User: The target is a putative bacterial GIY-YIG superfamily endonuclease: MKYVYILESLDSEHFYVGITDDLRARLAKHNAGEVPHTSKFGPWRIRTYFAFDDAARAVAFERYLKSGSGRAFAKKHF

The starting nanobody, numbered sequentially along the chain, is: QVQLQESGGGLVQPGSSLRLSCAASGFTFEFELLAWVRQAPGKGPEWVSSIMDLGNRIWYATSVKGRFSISRDNPSKTLYLQMNSLRPEDSAVYYCARIDLFGPSPGYYYRGQGTQVTVSS

Structure prediction before any mutation:
Amino acid sequence: MKYVYILESLDSEHFYVGITDDLRARLAKHNAGEVPHTSKFGPWRIRTYFAFDDAARAVAFERYLKSGSGRAFAKKHF
Amino acid sequence: QVQLQESGGGLVQPGSSLRLSCAASGFTFEFELLAWVRQAPGKGPEWVSSIMDLGNRIWYATSVKGRFSISRDNPSKTLYLQMNSLRPEDSAVYYCARIDLFGPSPGYYYRGQGTQVTVSS
Repeated sequence: MKYVYILESLDSEHFYVGITDDLRARLAKHNAGEVPHTSKFGPWRIRTYFAFDDAARAVAFERYLKSGSGRAFAKKHF
Repeated sequence: QVQLQESGGGLVQPGSSLRLSCAASGFTFEFELLAWVRQAPGKGPEWVSSIMDLGNRIWYATSVKGRFSISRDNPSKTLYLQMNSLRPEDSAVYYCARIDLFGPSPGYYYRGQGTQVTVSS
């Protein structure tokens, strides 16, 4: 199972999109400052996530959410 | 069973300082990412500050950074918030909290009954 997830900082100022096999372990890594892109901000919570049994579809969806149209979609709907 | 009890609030003038305390009972205190959250009348909860279980990472909301200082003492199971240079907009009920990082934010966390802080001339 692959998870595509969206983080929100507790101050609601920052968002991050990622992919993982283990949501809890990955969130802990973000909050421990072990992920360079997110270590400057936080603490982080899981705002939403999507479970995929197909890894290729998960990767494609993560890529979409990181695009301009995907960010606009996520901002409106998540 | 975790219980949280805030204290140290009061009525003060702008520019004053207050130190809030949160007494916890329960086995999990020393392993928790803890927070101060405040709620003004008619508003939703606002996250103020968090501190990691070992105190090695600390975060502040932009509105309080440089004025407030969070700390914890794990042996005594106590969380603190030192509030300096208080402003009228800091007036709120302050809660110490364990936040569910997978739950709905900001209303899904374990908290005490709160302590009132009022800053007015």

Model: All structures and outcomes here are computed, so each verdict reflects a predicted interface score rather than a measured affinity.

User: What does R57→D/L101→F do to the nanobody?

Model: R57 in CDR2 hydrogen-bonds to the backbone of target N31 and S39. L101 in CDR3 touches target L27 and R45 and pairs backbones with I46. These changes are expected to hurt badly, leaving no reliable placement on the target. Aspartate is short and cannot donate arginine's hydrogen bonds, a plausible cause, though the bulkier phenylalanine may contribute.

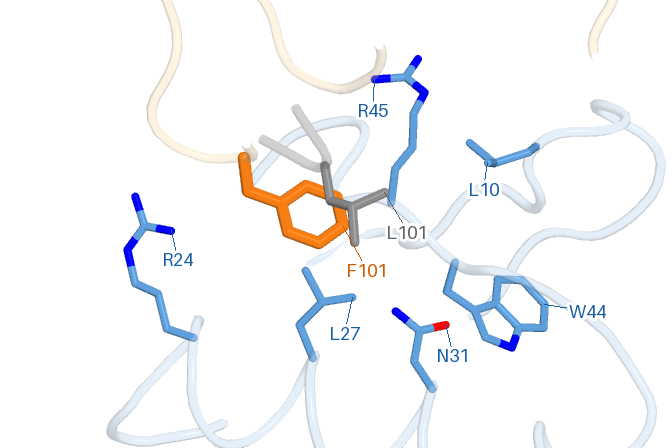
L101→F is overlaid on the earlier pose, with the old side chain gray, the new one orange, and target residues including L27, W44 and R45 blue. The close-ups each come from a single predicted structure, whose polar contacts are dashed; the text follows the consensus of the predictions, so the two can differ.

User: How about W59→I/F102→V?

Model: W59 in CDR2 lies against target G42 and P43, while F102 in CDR3 meets target I46 and the helix residues L23, R24 and L27. This candidate is far inferior by the score. Its position becomes uncertain, perhaps because two smaller, branched side chains cannot cover the surfaces that the rings do.

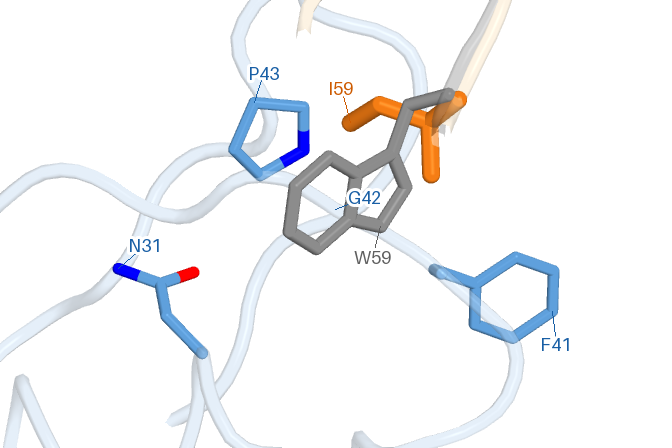
W59→I is overlaid on the earlier pose beside target F41, G42 and P43.

User: And S50→R/G103→L?

Model: S50 in CDR2 touches target P43, and the backbone of G103 in CDR3 hydrogen-bonds to target R45. The pair is expected to hurt greatly, and no dependable complex emerges. Both changes put large side chains in place of small ones, so crowding is a reasonable guess.

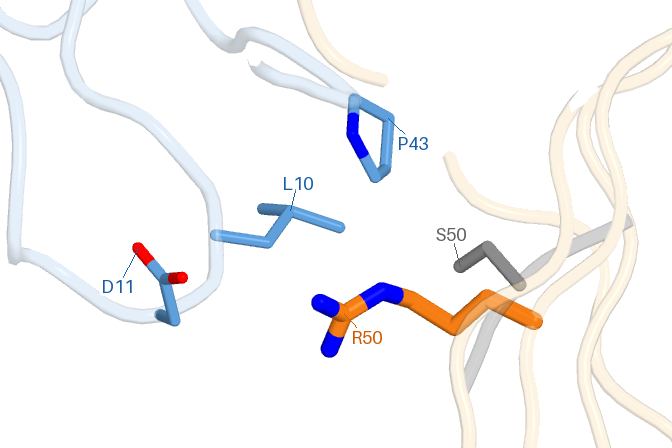
S50→R appears with target L10, D11 and P43.

User: What happens with S50→N/S105→R?

Model: S50 rests against target P43, and S105 in CDR3 only grazes target R45. By the score, the result is much inferior, with no trustworthy binding geometry. Asparagine may be too large beside the proline, or the new arginine may be repelled by target R45.

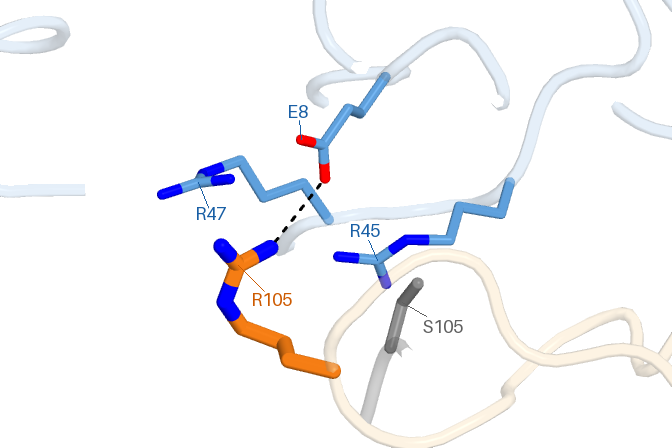
S105→R is shown with target E8, R45 and R47.

User: What about I99→L/S105→G?

Model: Both sit in CDR3, where I99 brushes target L10 and S105 brushes target R45. Together the changes are expected to help, and this candidate becomes the template for further changes.

L99 now meets target P43, and the backbone hydrogen bond to target R45 moves from G103 to G105. Binder L101 leaves target L27 and gains L10, P43 and W44. Glycine's flexibility and leucine's different branching may let the loop settle better, but their contributions cannot be separated.

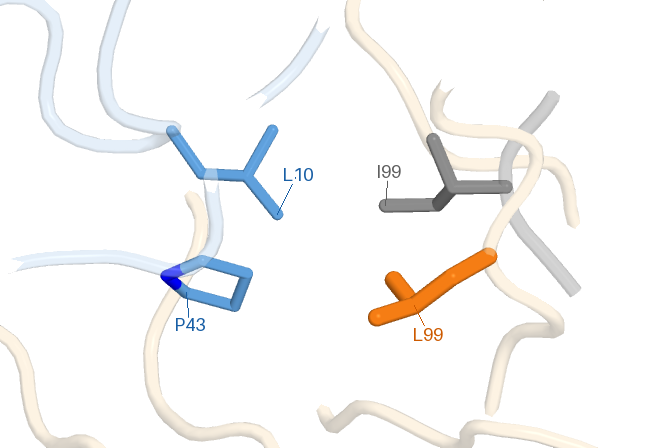
I99→L is drawn beside target L10 and P43.

User: How does L33→F/Y108→F fare?

Model: In this template, neither L33 in CDR1 nor Y108 in CDR3 consistently touches the target. The candidate is far inferior by the score. F33 just reaches target N31, and binder M52 gains contact with target A32, neither of which explains the drop. The tyrosine's hydroxyl might support the nanobody's own loop shape.

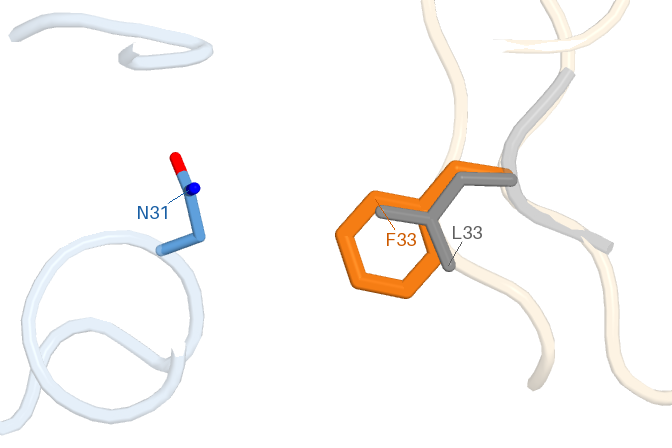
L33→F is shown near target N31.

User: And L33→F/F102→M?

Model: L33 has no lasting contact, while F102 lies against target L23, R24, L27 and I46. This combination is superior by the score, so both changes join the template.

M102 keeps target R24, L27 and I46 but not L23. Again F33 grazes target N31 and binder M52 meets target A32. Flexible methionine may fit between helix and strand better than a rigid ring. Since L33→F appears in both a loss and a gain, its partner seems to matter, though its own effect is unknown.

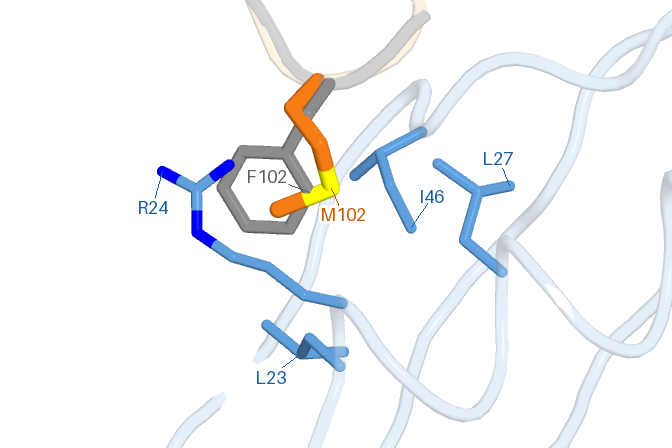
F102→M appears among target L23, R24, L27 and I46.

User: What does W59→M/P106→Q do?

Model: W59 covers target G42 and P43, and P106 in CDR3 lightly touches target L10 and R45. The changes are expected to hurt substantially. M59 keeps both contacts and adds target F41, and Q106 retains the light touches, but binder S50 loses target P43 and binder L99 loses target L10. Tryptophan's flat face or proline's rigidity may hold those neighbours in place.

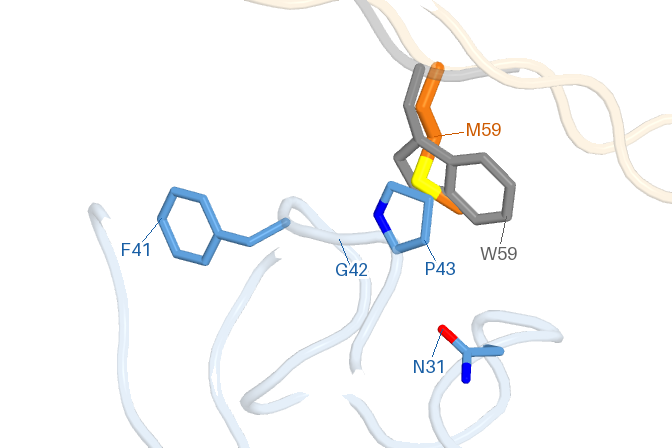
W59→M is drawn with target N31, F41, G42 and P43.

User: What about S50→I/R57→T?

Model: S50 contacts target P43, while R57 bonds to the backbone of target N31 and S39 and lies along A32 and G33. This candidate is much inferior by the score and cannot be placed reliably. Threonine probably lacks the reach for those bonds, and isoleucine may crowd the proline.

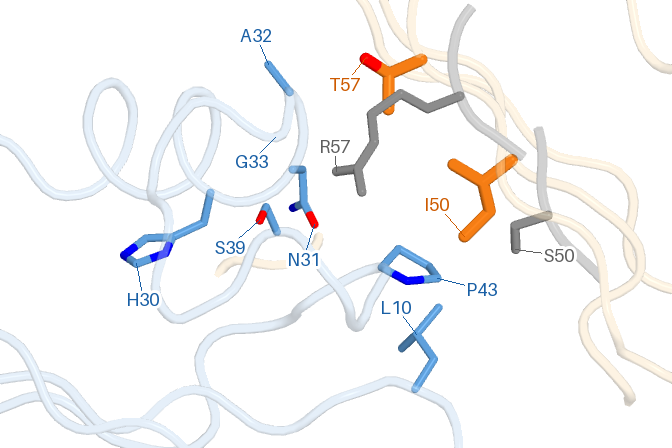
R57→T and S50→I appear with target N31, A32, G33, S39 and P43.

User: How does E32→Y/D53→Q compare?

Model: E32 in CDR1 and D53 in CDR2 make no persistent target contact. The score is about level, so the template stays. Neither new residue engages the target, which may explain the tolerance. Elsewhere, binder F33 gains target N31 and P43, while binder L99 and L101 lose target P43 and W44, respectively.

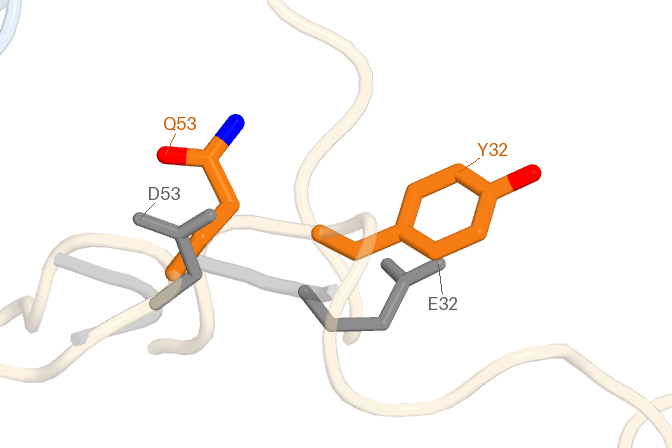
E32→Y and D53→Q are shown with no target residue close enough to draw.

User: And Y108→F/Y109→F?

Model: Neither CDR3 tyrosine stays in touch with the target. Removing their hydroxyls is expected to hurt severely. The phenylalanines remain off the interface and binder F33 gains target N31, but binder L99 loses target P43 and G105 loses its bond to target R45. Both candidates containing Y108→F fall sharply, which suggests an indirect role in supporting CDR3, although neither isolates it.

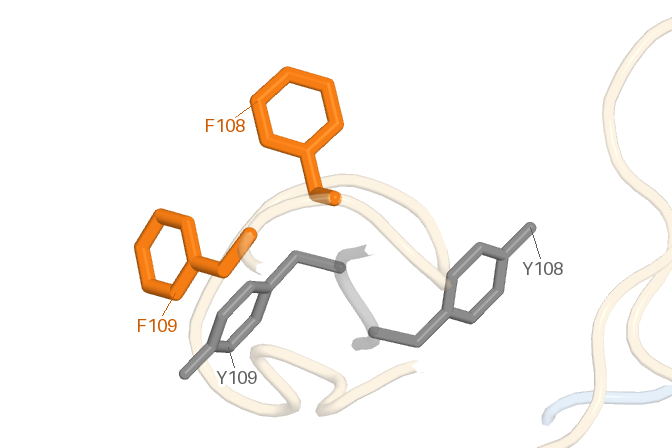
Y108→F and Y109→F are shown with the old binder overlaid on the new pose and no target residue in drawing range.

User: What comes of I58→T/G103→V?

Model: I58 in CDR2 has no stable target contact, and in this template neither does G103. The candidate is inferior by the score. T58 stays clear, and V103 skims target R45 and I46. Binder F33 gains target N31 and M102 trades target I46 for L23, while binder L99 and L101 lose target P43 and W44. Valine may restrict a bend that glycine allows, shifting CDR3.

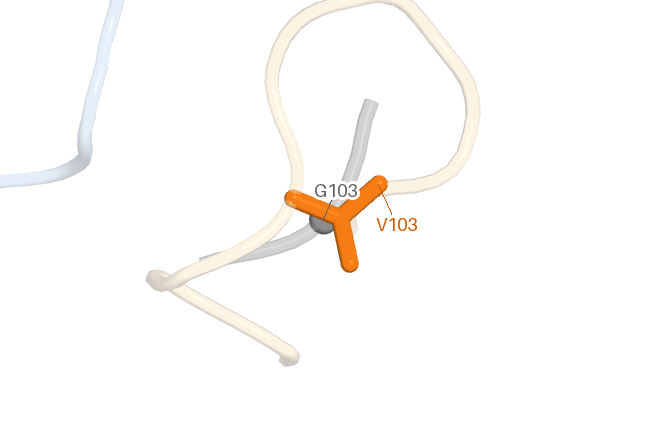
G103→V appears without any target residue near enough to draw.

User: How about F33→Y/L99→I?

Model: F33 grazes target N31, and L99 now rests against both L10 and P43 of the target. These changes are expected to hurt a great deal. Y33 still only brushes target N31, while I99 keeps target L10 without P43. Isoleucine's branching may prevent it from bridging the two, though the added hydroxyl could also be costly.

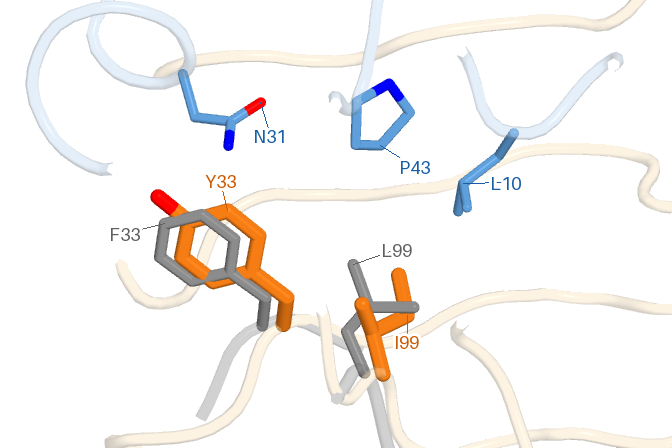
L99→I and F33→Y are drawn with target L10, N31 and P43.

User: What does R57→S/W59→M give?

Model: R57 bonds to the target backbone at N31 and S39, and W59 covers target G42 and P43. The result is far inferior by the score, with no convincing docked arrangement. Serine is probably too short to replace arginine, and methionine lacks tryptophan's broad ring. Every replacement at either position so far accompanies a large loss, always alongside another change.

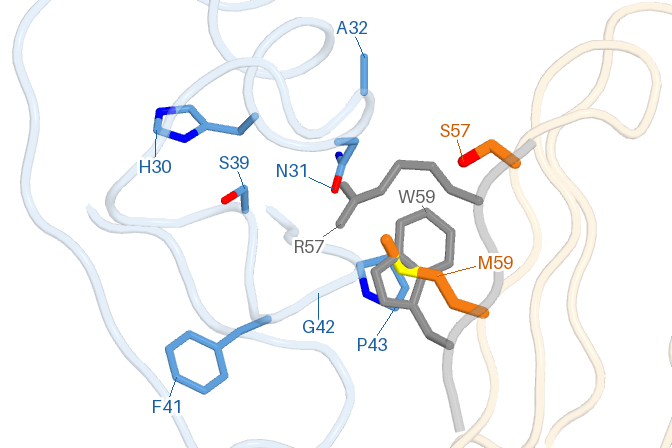
R57→S and W59→M appear with target N31, S39, G42 and P43.

User: And M102→L/G103→K?

Model: M102 touches target R24, L27 and I46, while G103 has no regular partner. This pair is expected to hurt. L102 holds the two helix residues but loses target I46, and K103 finds no lasting contact. Leucine may lack methionine's reach, or replacing glycine may strain the loop.

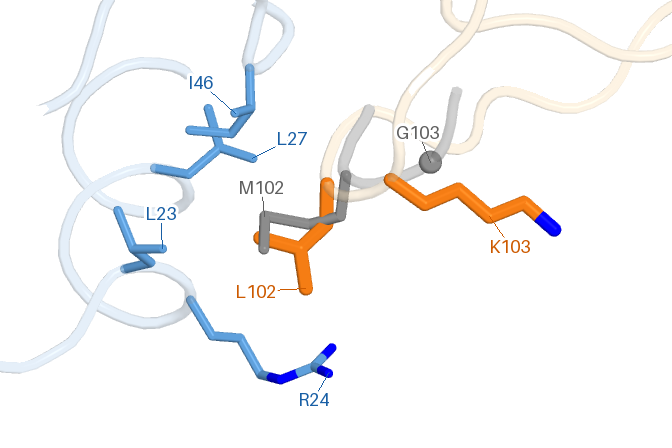
M102→L and G103→K are shown with target L23, R24, L27 and I46.

User: What about M52→N/L54→A?

Model: In CDR2, M52 touches target A32, and L54 does not consistently reach the target. By the score there is little difference, and the template is kept. Neither new residue holds a target contact, so the one made by M52 seems dispensable.

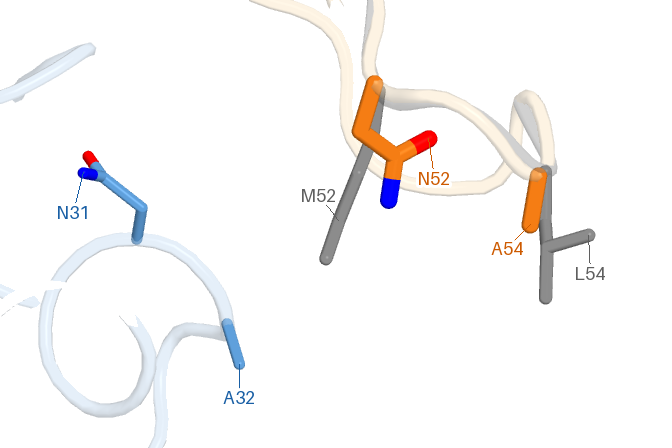
M52→N and L54→A are drawn with target N31 and A32.

User: How does M102→F/G105→T do?

Model: M102 meets target R24, L27 and I46, and the G105 backbone bonds to target R45. The changes are expected to hurt markedly, and the complex becomes too uncertain to assign contacts. Earlier templates accommodate F102, so suspicion falls more on threonine, whose branched side chain may disfavour the loop's shape.

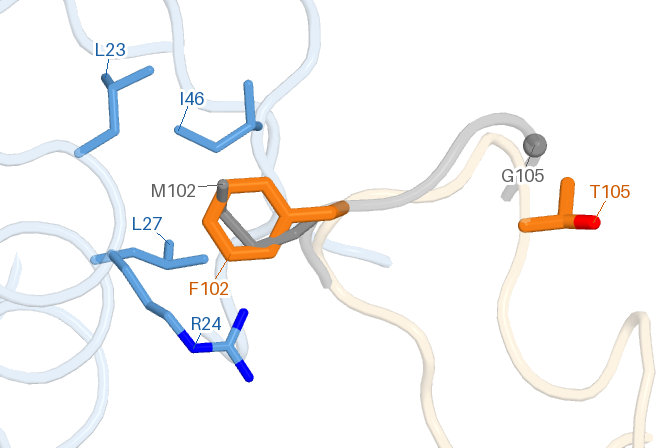
M102→F and G105→T appear with target L23, R24, L27 and I46.

User: And W59→I/L101→Y?

Model: W59 lies over target G42 and P43. L101 contacts target L10, W44 and R45 and pairs backbones with I46. This candidate is greatly inferior by the score and has no reliable placement. Losing the tryptophan ring may remove useful packing, while tyrosine may be too bulky to let the backbones meet.

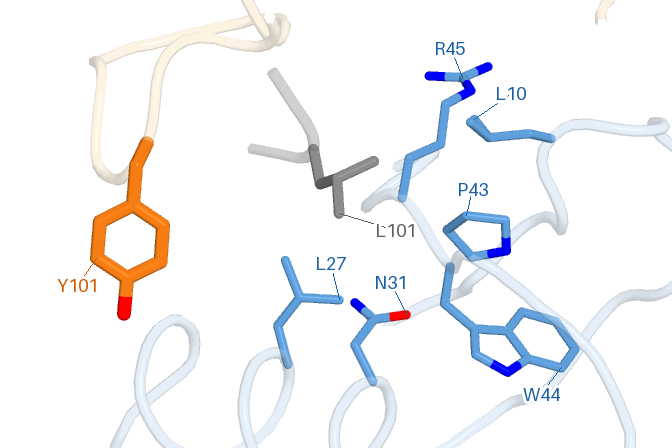
L101→Y is overlaid on the earlier pose near target L10, P43, W44 and R45.

User: Which design is best overall, and what does this target want?

Model: The template carrying L33→F/I99→L/F102→M/S105→G is best: QVQLQESGGGLVQPGSSLRLSCAASGFTFEFEFLAWVRQAPGKGPEWVSSIMDLGNRIWYATSVKGRFSISRDNPSKTLYLQMNSLRPEDSAVYYCARLDLMGPGPGYYYRGQGTQVTVSS

It is far superior to the start by the score, and its predicted interface is moderately confident.

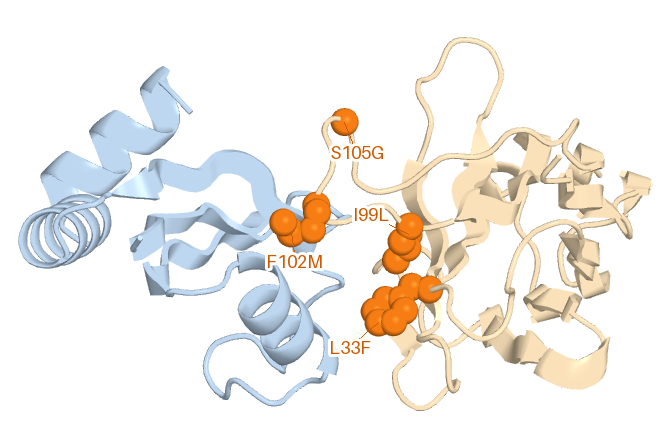
The whole final complex shows the target in pale blue, the binder in pale orange, and side chains that differ from the start as orange spheres.

The predictions favor a snug, largely hydrophobic surround for target P43: framework W47, which also touches target L10 and D11, a small serine at 50, a broad tryptophan at 59 and leucine at 99. Nearby, they favor a long hydrogen-bond donor, binder R57, reaching the target backbone at N31 and S39.

In CDR3, they favor leucine at 101, pairing backbones with target I46, and flexible methionine at 102, spanning that strand residue and the helix at R24 and L27. Glycine at 105 offers its backbone to target R45.

Because the changes come in pairs, these preferences are inferences. The predictions argue against shortening R57, removing the ring at 59, placing aromatics at 101, adding bulk at 50, 103 or 105, and removing the hydroxyl of Y108, even though it makes no consistent target contact. Binder positions 32, 52, 53 and 54 look more tolerant.